# Fitting a nanobody to a Sutterella Trm112 family protein

A binding site made mostly of loops poses a mixed chemical problem: nonpolar side chains need covering, while nearby charges and backbone groups need polar partners or water. This nanobody (VHH) faced such a site on a Trm112 family protein from Sutterella. All structures and outcomes here were computed, with no affinity measured.

Target sequence: MTQRIPDFLVCPVCKGKLIAGKSEAAASPEELLCPACALAFPIQDGIPMMLAQDARKLSDEEAAKVKLEAERLSGKAPRPGQF

Starting nanobody: QVQLVESGGGPVEAGGSLRLSCAASGRTDSIAVMAWFRQAPGKEREFLSVLFMFLTSPSIADSVKGRFTMSRDPAKITVYLQMNGLKPEDTAVYYCAANSYVEIGKIRNANGYDDWGQGTQVTVSS

This is the structural model for those sequences.
């Protein structure tokens, strides 16, 4: 059973919650995704690369899918910075 | 509280193999990372490998890459260190470590880990 992403792994830009990004073939996450910032942080050699400079910008299509997945997981709208 | 117990150490001839186990008990649902270190006499603890428990691929220190691998039991919080091609310089006490939190910059340092086993001795004869 795959354990969830540890709470201390947060987006280095917005401090928001991350969700797992993986292809169907992968056994575990390949990226950690920030829905609010539309960023993907790589996991390289078993280490999450949690620096803004290491992030990949999500395409518009990817960002839309990631935001829907975040809503599904939380049961609430995933709007970071909501006052 | 987390308790860690290493096993599988012992004497082995050069070129041989050993598989170490580290079983975690207690508050294991909070464990985020598990790591292997070793300490040879008169030396500081040396990082060998780490696995984030939500991943399947560990990070392995360059000094042992190709000879050592790390894995976990998917059913319980147990990690393994498979050691192949052992050399006399691998003689050390091998430690399992864990933490519910780690600064990524300290993932390879012993001071990044709060929980430690008592260690298991590996002795490689020539």
């Amino acid at each position: 059973m795959t354990q969830r992403i540890p709470d201390f792994l947060v987006c280095p830009v917005c401090k928001g919650k991350l969700i797992a990004g993986k292809s169907e073939a992968a056994a575990s996450p390949e990226e950690l995704l920030c829905p609010a910032c539309a960023l993907a942080f790589p996991i390289q050699d078993g280490i999450p690369m949690m620096l803004a400079q290491d992030a990949r910008k999500l395409s518009d299509e990817e960002a839309a899918k990631v935001k829907l997945e975040a809503e599904r997981l939380s049961g609430k709208a995933p709007r970071p910075g909501q006052f | 509280q987390v308790q860690l117990v290493e096993s599988g150490g012992g004497p082995v001839e050069a070129g041989g193999s050993l598989r170490l186990s580290c079983a975690a008990s207690g508050r294991t649902d909070s464990i985020a990372v598990m790591a292997w270190f070793r300490q040879a006499p008169g030396k500081e603890r040396e990082f060998l490998s780490v696995l984030f428990m939500f991943l399947t691929s560990p990070s392995i220190a360059d000094s042992v890459k190709g000879r050592f691998t790390m894995s976990r039991d998917p059913a319980k919080i147990t990690v393994y260190l498979q050691m192949n091609g052992l050399k006399p310089e691998d003689t050390a006490v091998y430690y399992c470590a864990a933490n519910s939190y780690v600064e990524i910059g300290k993932i390879r340092n012993a001071n990044g880990y709060d929980d430690w086993g008592q260690g298991t001795q590996v002795t490689v004869s020539s």

Numbering is sequential along each chain, rather than following an antibody scheme. Each variant was built on, and compared with, the best design so far, called the reference. Replacements are always in the binder.

## F54W and I104K

F54W with I104K had a strongly negative predicted effect. No reliable pose emerged, so only the old contacts offer clues. In CDR2, binder F54 had nestled among target Q3, I5, P6, L9, P29 and L32, where tryptophan may have been too bulky. In CDR3, lysine put a charge where binder I104 had grazed the nonpolar target residues L9, I47 and P48.

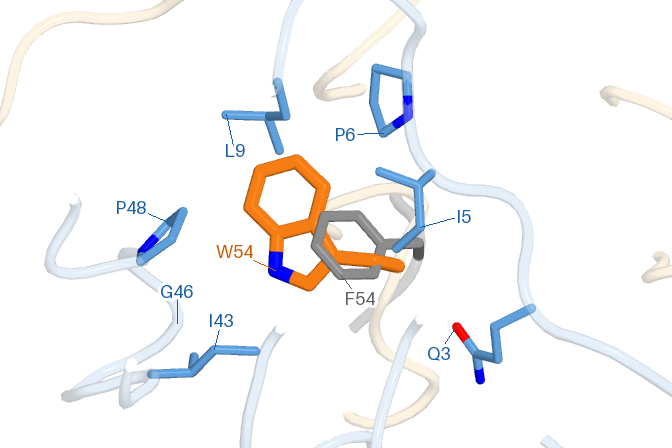
F54W near target I5, P6 and L9, with the old side chain gray, the new one orange and target residues blue. In every panel, a dashed line is a polar contact in that particular model; only those that persist from model to model count as bonds in the text.

## T56V and S59I

The predicted effect of T56V and S59I was also strongly negative, and the binder could not be placed with confidence. Binder T56 had lain against target A27 and S28, hydrogen bonding to S28 through both backbone and side chain. Binder S59 had bonded to the backbone of target D45 and touched I47. Both replacements removed a hydroxyl, which plausibly cost these polar anchors.

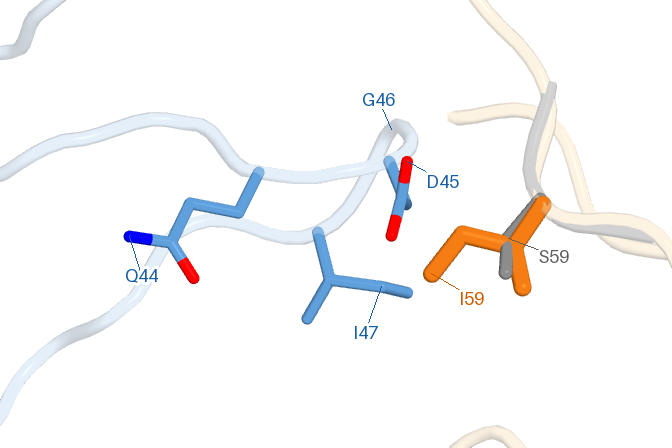
S59I beside target D45, G46 and I47, with the variant laid onto the earlier design's pose.

## F52Q and P58H

Pairing F52Q with P58H gave a large negative predicted effect, with no dependable pose. The ring of binder F52 had covered target I47 and P48, a surface that polar glutamine probably suited less well. Binder P58 had only brushed target D45 and G46, though proline may also have stiffened CDR2.

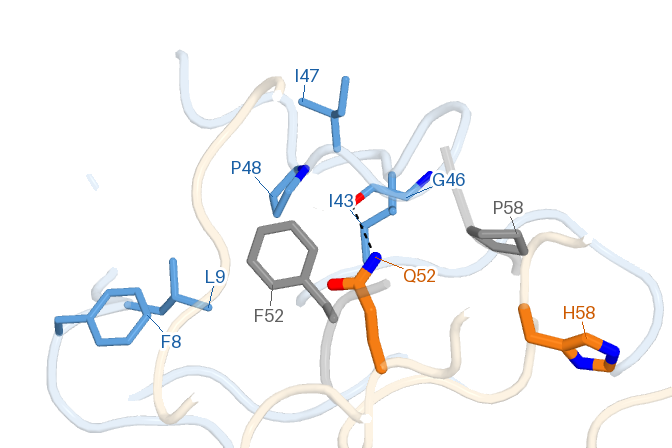
F52Q and P58H with target F8, L9, I47 and P48.

## Y101N and I104L

For Y101N with I104L, the predicted effect was positive. Binder N101 still met target F8, as tyrosine had. Where binder I104 had only skimmed target L9, I47 and P48, leucine settled against L9 and M50. Leucine branches farther from the backbone, which may have improved its reach, although neither replacement was tested alone. Both were carried into the new reference.

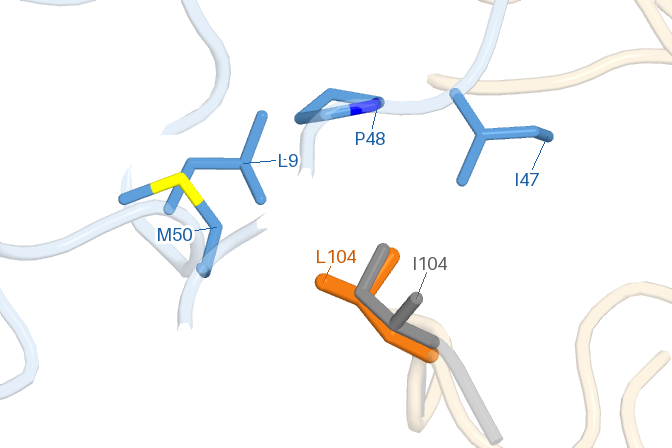
I104L among target L9, I47, P48 and M50.

## F54I and L104G

F54I and L104G together were strongly negative in the prediction, leaving the pose uncertain. Isoleucine kept binder position 54 nonpolar but lacked the broad ring that had spanned target P6, L9, L32 and their neighbours. Glycine removed the side chain that had rested on target L9 and M50. Both probably left hydrophobic surface uncovered.

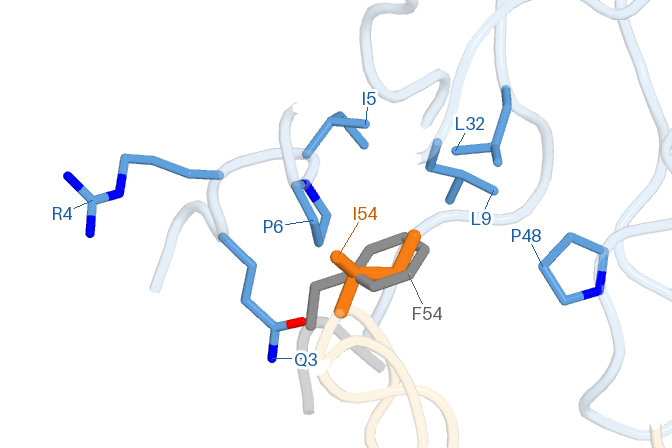
F54I near target I5, P6, L9 and L32.

## P58S and R108E

A large negative predicted effect followed P58S and R108E. Binder S58 grazed target D45 and G46 just as proline had, while binder E108 lost arginine's faint contact with target I47. These small differences did not explain the result. A looser loop or the charge reversal may have mattered.

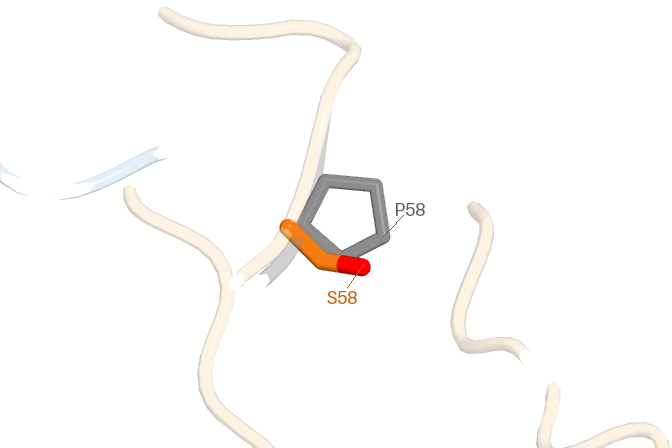
P58S, with no target residue close enough to be drawn.

## A32Y and M53N

The variant carrying A32Y and M53N had a negative predicted effect. In CDR1, binder Y32 stayed on target P6 and F8, while binder position 53 moved from target Q3 to F83. The pose shifted: binder I31, M34 and L51 also reached F83, but binder N101 left target F8 and binder I107 left target I47. Tyrosine's bulk may have displaced the binder, and the new contacts evidently did not compensate.

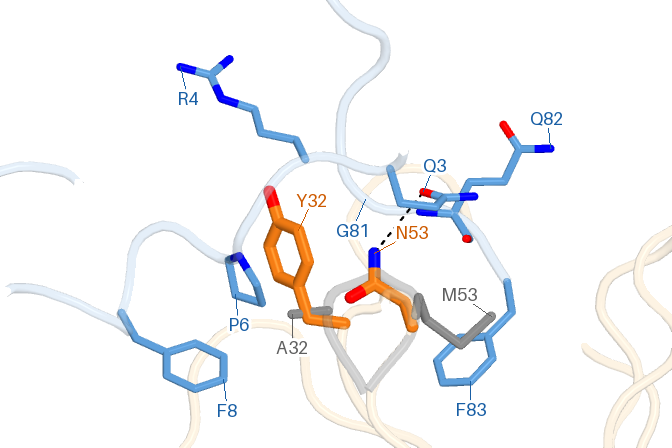
A32Y and M53N with target Q3, P6, F8 and F83.

## F52Y and S59G

With F52Y and S59G, the predicted effect was strongly negative. In the reference, binder F52 lay on target L9, I47 and P48; tyrosine exchanged I47 for F8. Glycine lost the hydrogen bond from binder S59 to the target D45 backbone and made only glancing contacts. Binder V50 gained contact with target I47 as binder I107 lost it. The missing bond or tyrosine's extra hydroxyl could have been responsible.

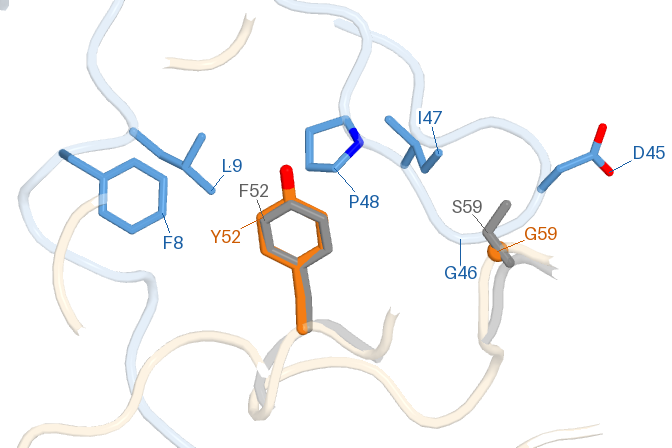
F52Y and S59G with target F8, D45, I47 and P48.

## F54V and L55H

Combining F54V and L55H produced a strongly negative predicted effect and no trustworthy pose. Valine was probably too small for the space that binder F54 had filled. Histidine brought a polar ring to where binder L55 had fitted against target P29, I43 and G46, a patch with no polar side chains.

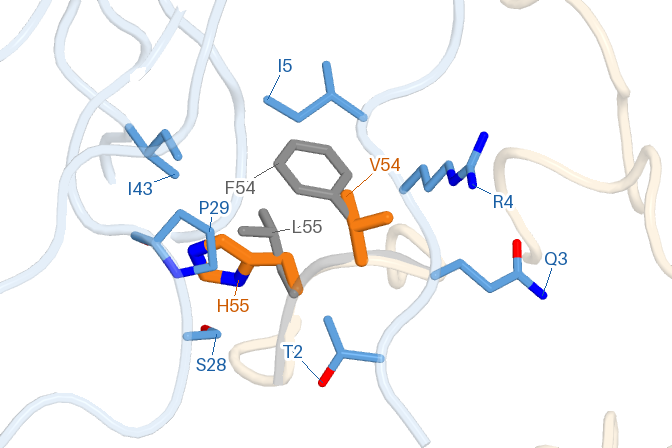
F54V and L55H near target I5, P29 and I43, with the variant laid onto the earlier design's pose.

## A32G and L55I

A32G with L55I was negative in its predicted effect. Alanine at binder position 32 had touched target P6 and F8, whereas glycine just brushed P6. Binder I55 kept target I43 and G46 but traded P29 for P48. Binder F52 gained target F8 and binder F54 gained I43, while binder I107 lost I47. The lost methyl group or the altered branching may have loosened the fit.

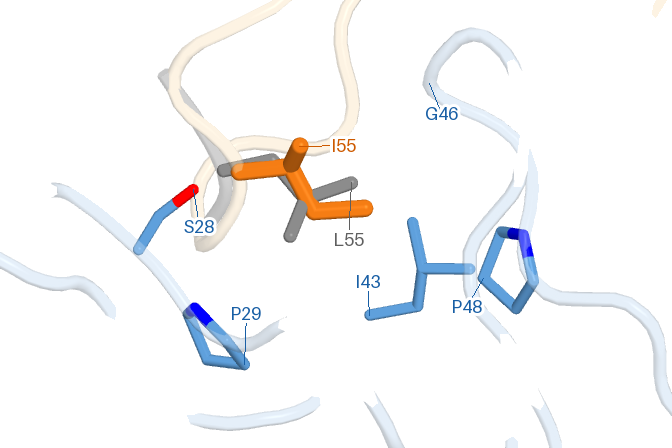
L55I among target P29, I43, G46 and P48.

## V50I and L104E

The prediction for V50I and L104E was negative. Binder position 50 remained at the fringe of target I47 despite its larger side chain. Binder E104 gave up leucine's contact with target L9 and only grazed M50. A carboxylate is costly to bury against nonpolar residues, making L104E the likelier cause.

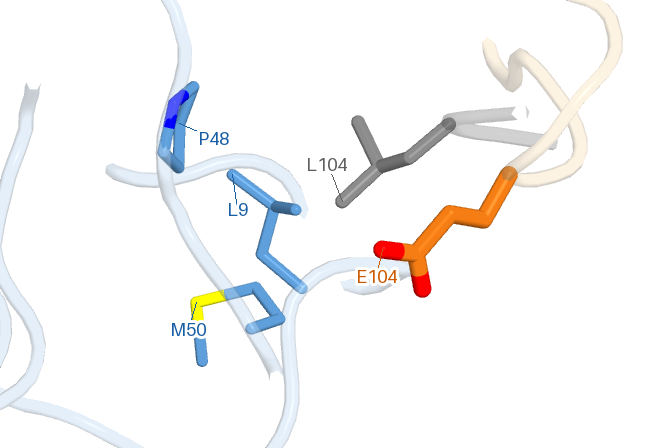
L104E near target L9, P48 and M50.

## I31V and L55N

I31V and L55N brought a large negative predicted effect. Binder V31 lost a marginal contact with target Q3. Binder N55 hydrogen bonded to target S28 but abandoned P29, I43 and G46, and neighbouring binder T56 lost both target A27 and its backbone bond to S28. Binder F52 and F54 picked up target F8 and I43, respectively. The new hydrogen bond seemed a poor exchange for leucine's fit and its neighbour's anchoring.

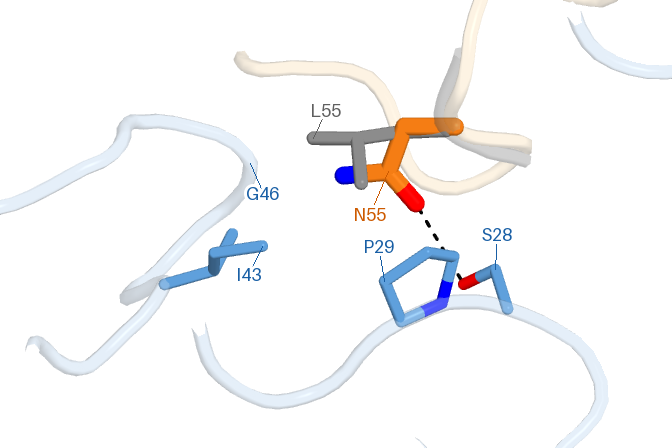
L55N with target S28, P29, I43 and G46.

## F54E and L104I

The predicted effect was strongly negative for F54E with L104I, and the pose was unresolved. L104I merely restored a residue that the starting design had tolerated, which pointed to F54E. Glutamate would have carried a charge into the nonpolar cluster of target I5, P6, L9 and L32.

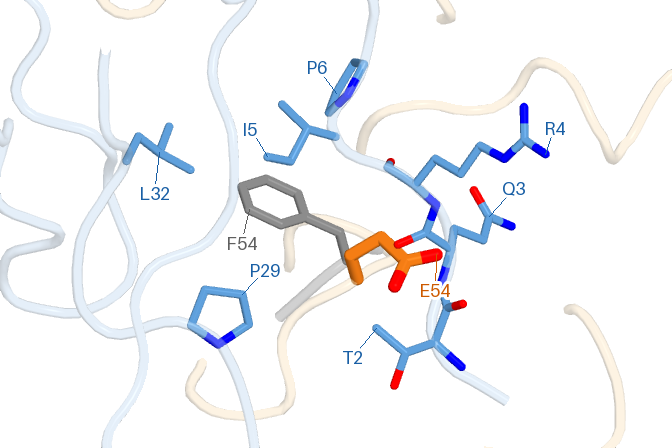
F54E near target I5, P6, P29 and L32, with the variant laid onto the earlier design's pose.

## A32G and V102I

Together, A32G and V102I had an essentially neutral predicted effect, so the reference stayed unchanged. Binder G32 kept only light contact with target P6 and F8. Binder I102 lay on F8 as valine had, and binder F52 also reached it. This suggested that L55I had caused the earlier decline with A32G, although V102I might have offset a cost of glycine here.

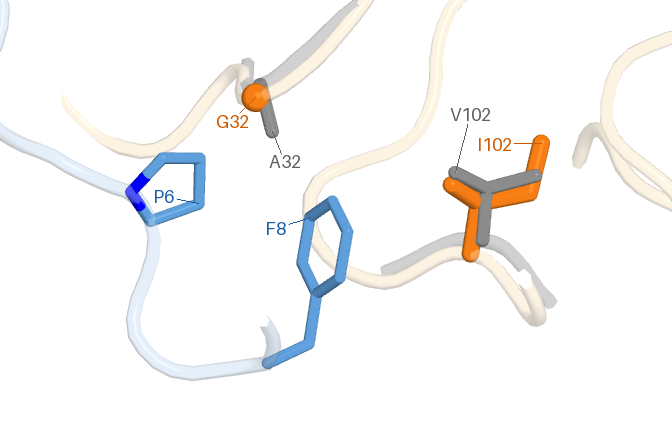
A32G and V102I beside target P6 and F8.

## T28S and I107F

T28S plus I107F yielded a negative predicted effect. Binder position 28 had no stable target contact before or after, and binder F107 touched target I47 as isoleucine had. The contacts left the decline unexplained, though the larger ring may have fitted less comfortably.

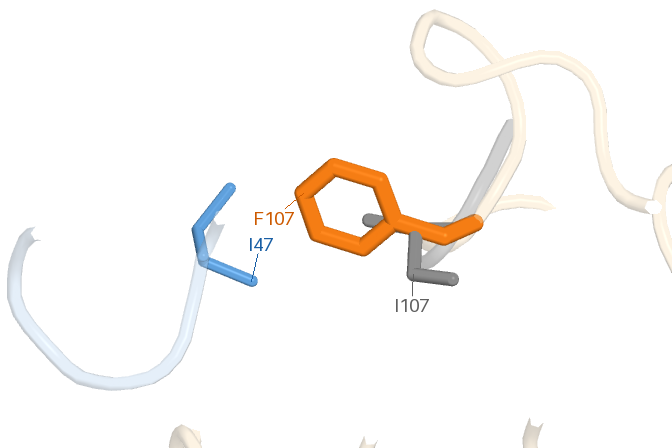
I107F beside target I47.

## L51Q and M53E

L51Q with M53E had a positive predicted effect. Binder M53 had touched target Q3; glutamate instead formed salt bridges with target R4 and R79, hydrogen bonded to the Q82 backbone and lay against Q82 and F83. Binder Q51 reached target F83, where leucine had made no lasting contact. Binder I31 and M34 joined it there, and binder D29 gained a backbone hydrogen bond to target R4, though binder I107 left target I47.

Contact with F83 had also appeared in the unfavorable A32Y and M53N variant, so charge pairing was a plausible source of the gain, although it was not isolated. Both replacements were kept.

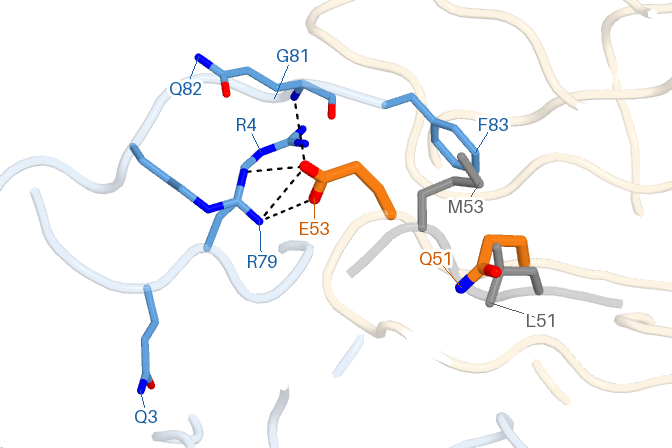
M53E and L51Q with target R4, R79, Q82 and F83.

## The final design

This last variant was the best overall, carrying L51Q, M53E, Y101N and I104L. It was predicted to improve on the start, and its interface was modelled with confidence. Binder framework residues R72 and V79 also touched target F83.

Final sequence: QVQLVESGGGPVEAGGSLRLSCAASGRTDSIAVMAWFRQAPGKEREFLSVQFEFLTSPSIADSVKGRFTMSRDPAKITVYLQMNGLKPEDTAVYYCAANSNVELGKIRNANGYDDWGQGTQVTVSS

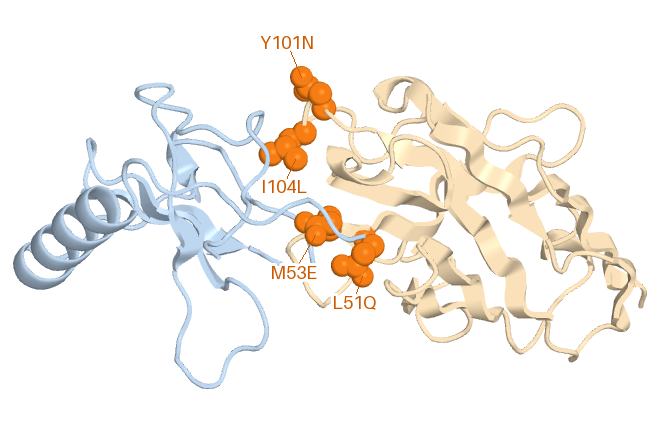
The final complex, with the target pale blue, the binder pale orange and side chains that differ from the start as orange spheres.

## What this target wants from a binder

Because replacements came in pairs, preferences at single positions remain inferences. The predictions favored a closely fitted hydrophobic core in CDR2: binder F52 on target F8, I47 and P48, binder F54 among target P6, L9, P29 and L32, and binder L55 on target P29, I43 and G46. In CDR3, they favored leucine at position 104 against target L9 and M50.

Around that core, they favored small hydroxyl side chains at binder positions 56 and 59, bonding to target S28 and the D45 backbone, and glutamate at 53 facing target R4 and R79, with binder Q51 against target F83. Binder positions 32, 101 and 102 covered target F8 and allowed some variation.

The predictions argued against resizing binder F54, putting polar or charged side chains at 52, 54, 55 or 104, removing the anchoring hydroxyls, or adding bulk at 32 or 107. Variants that replaced binder P58 also fared poorly, despite its light contact with the target.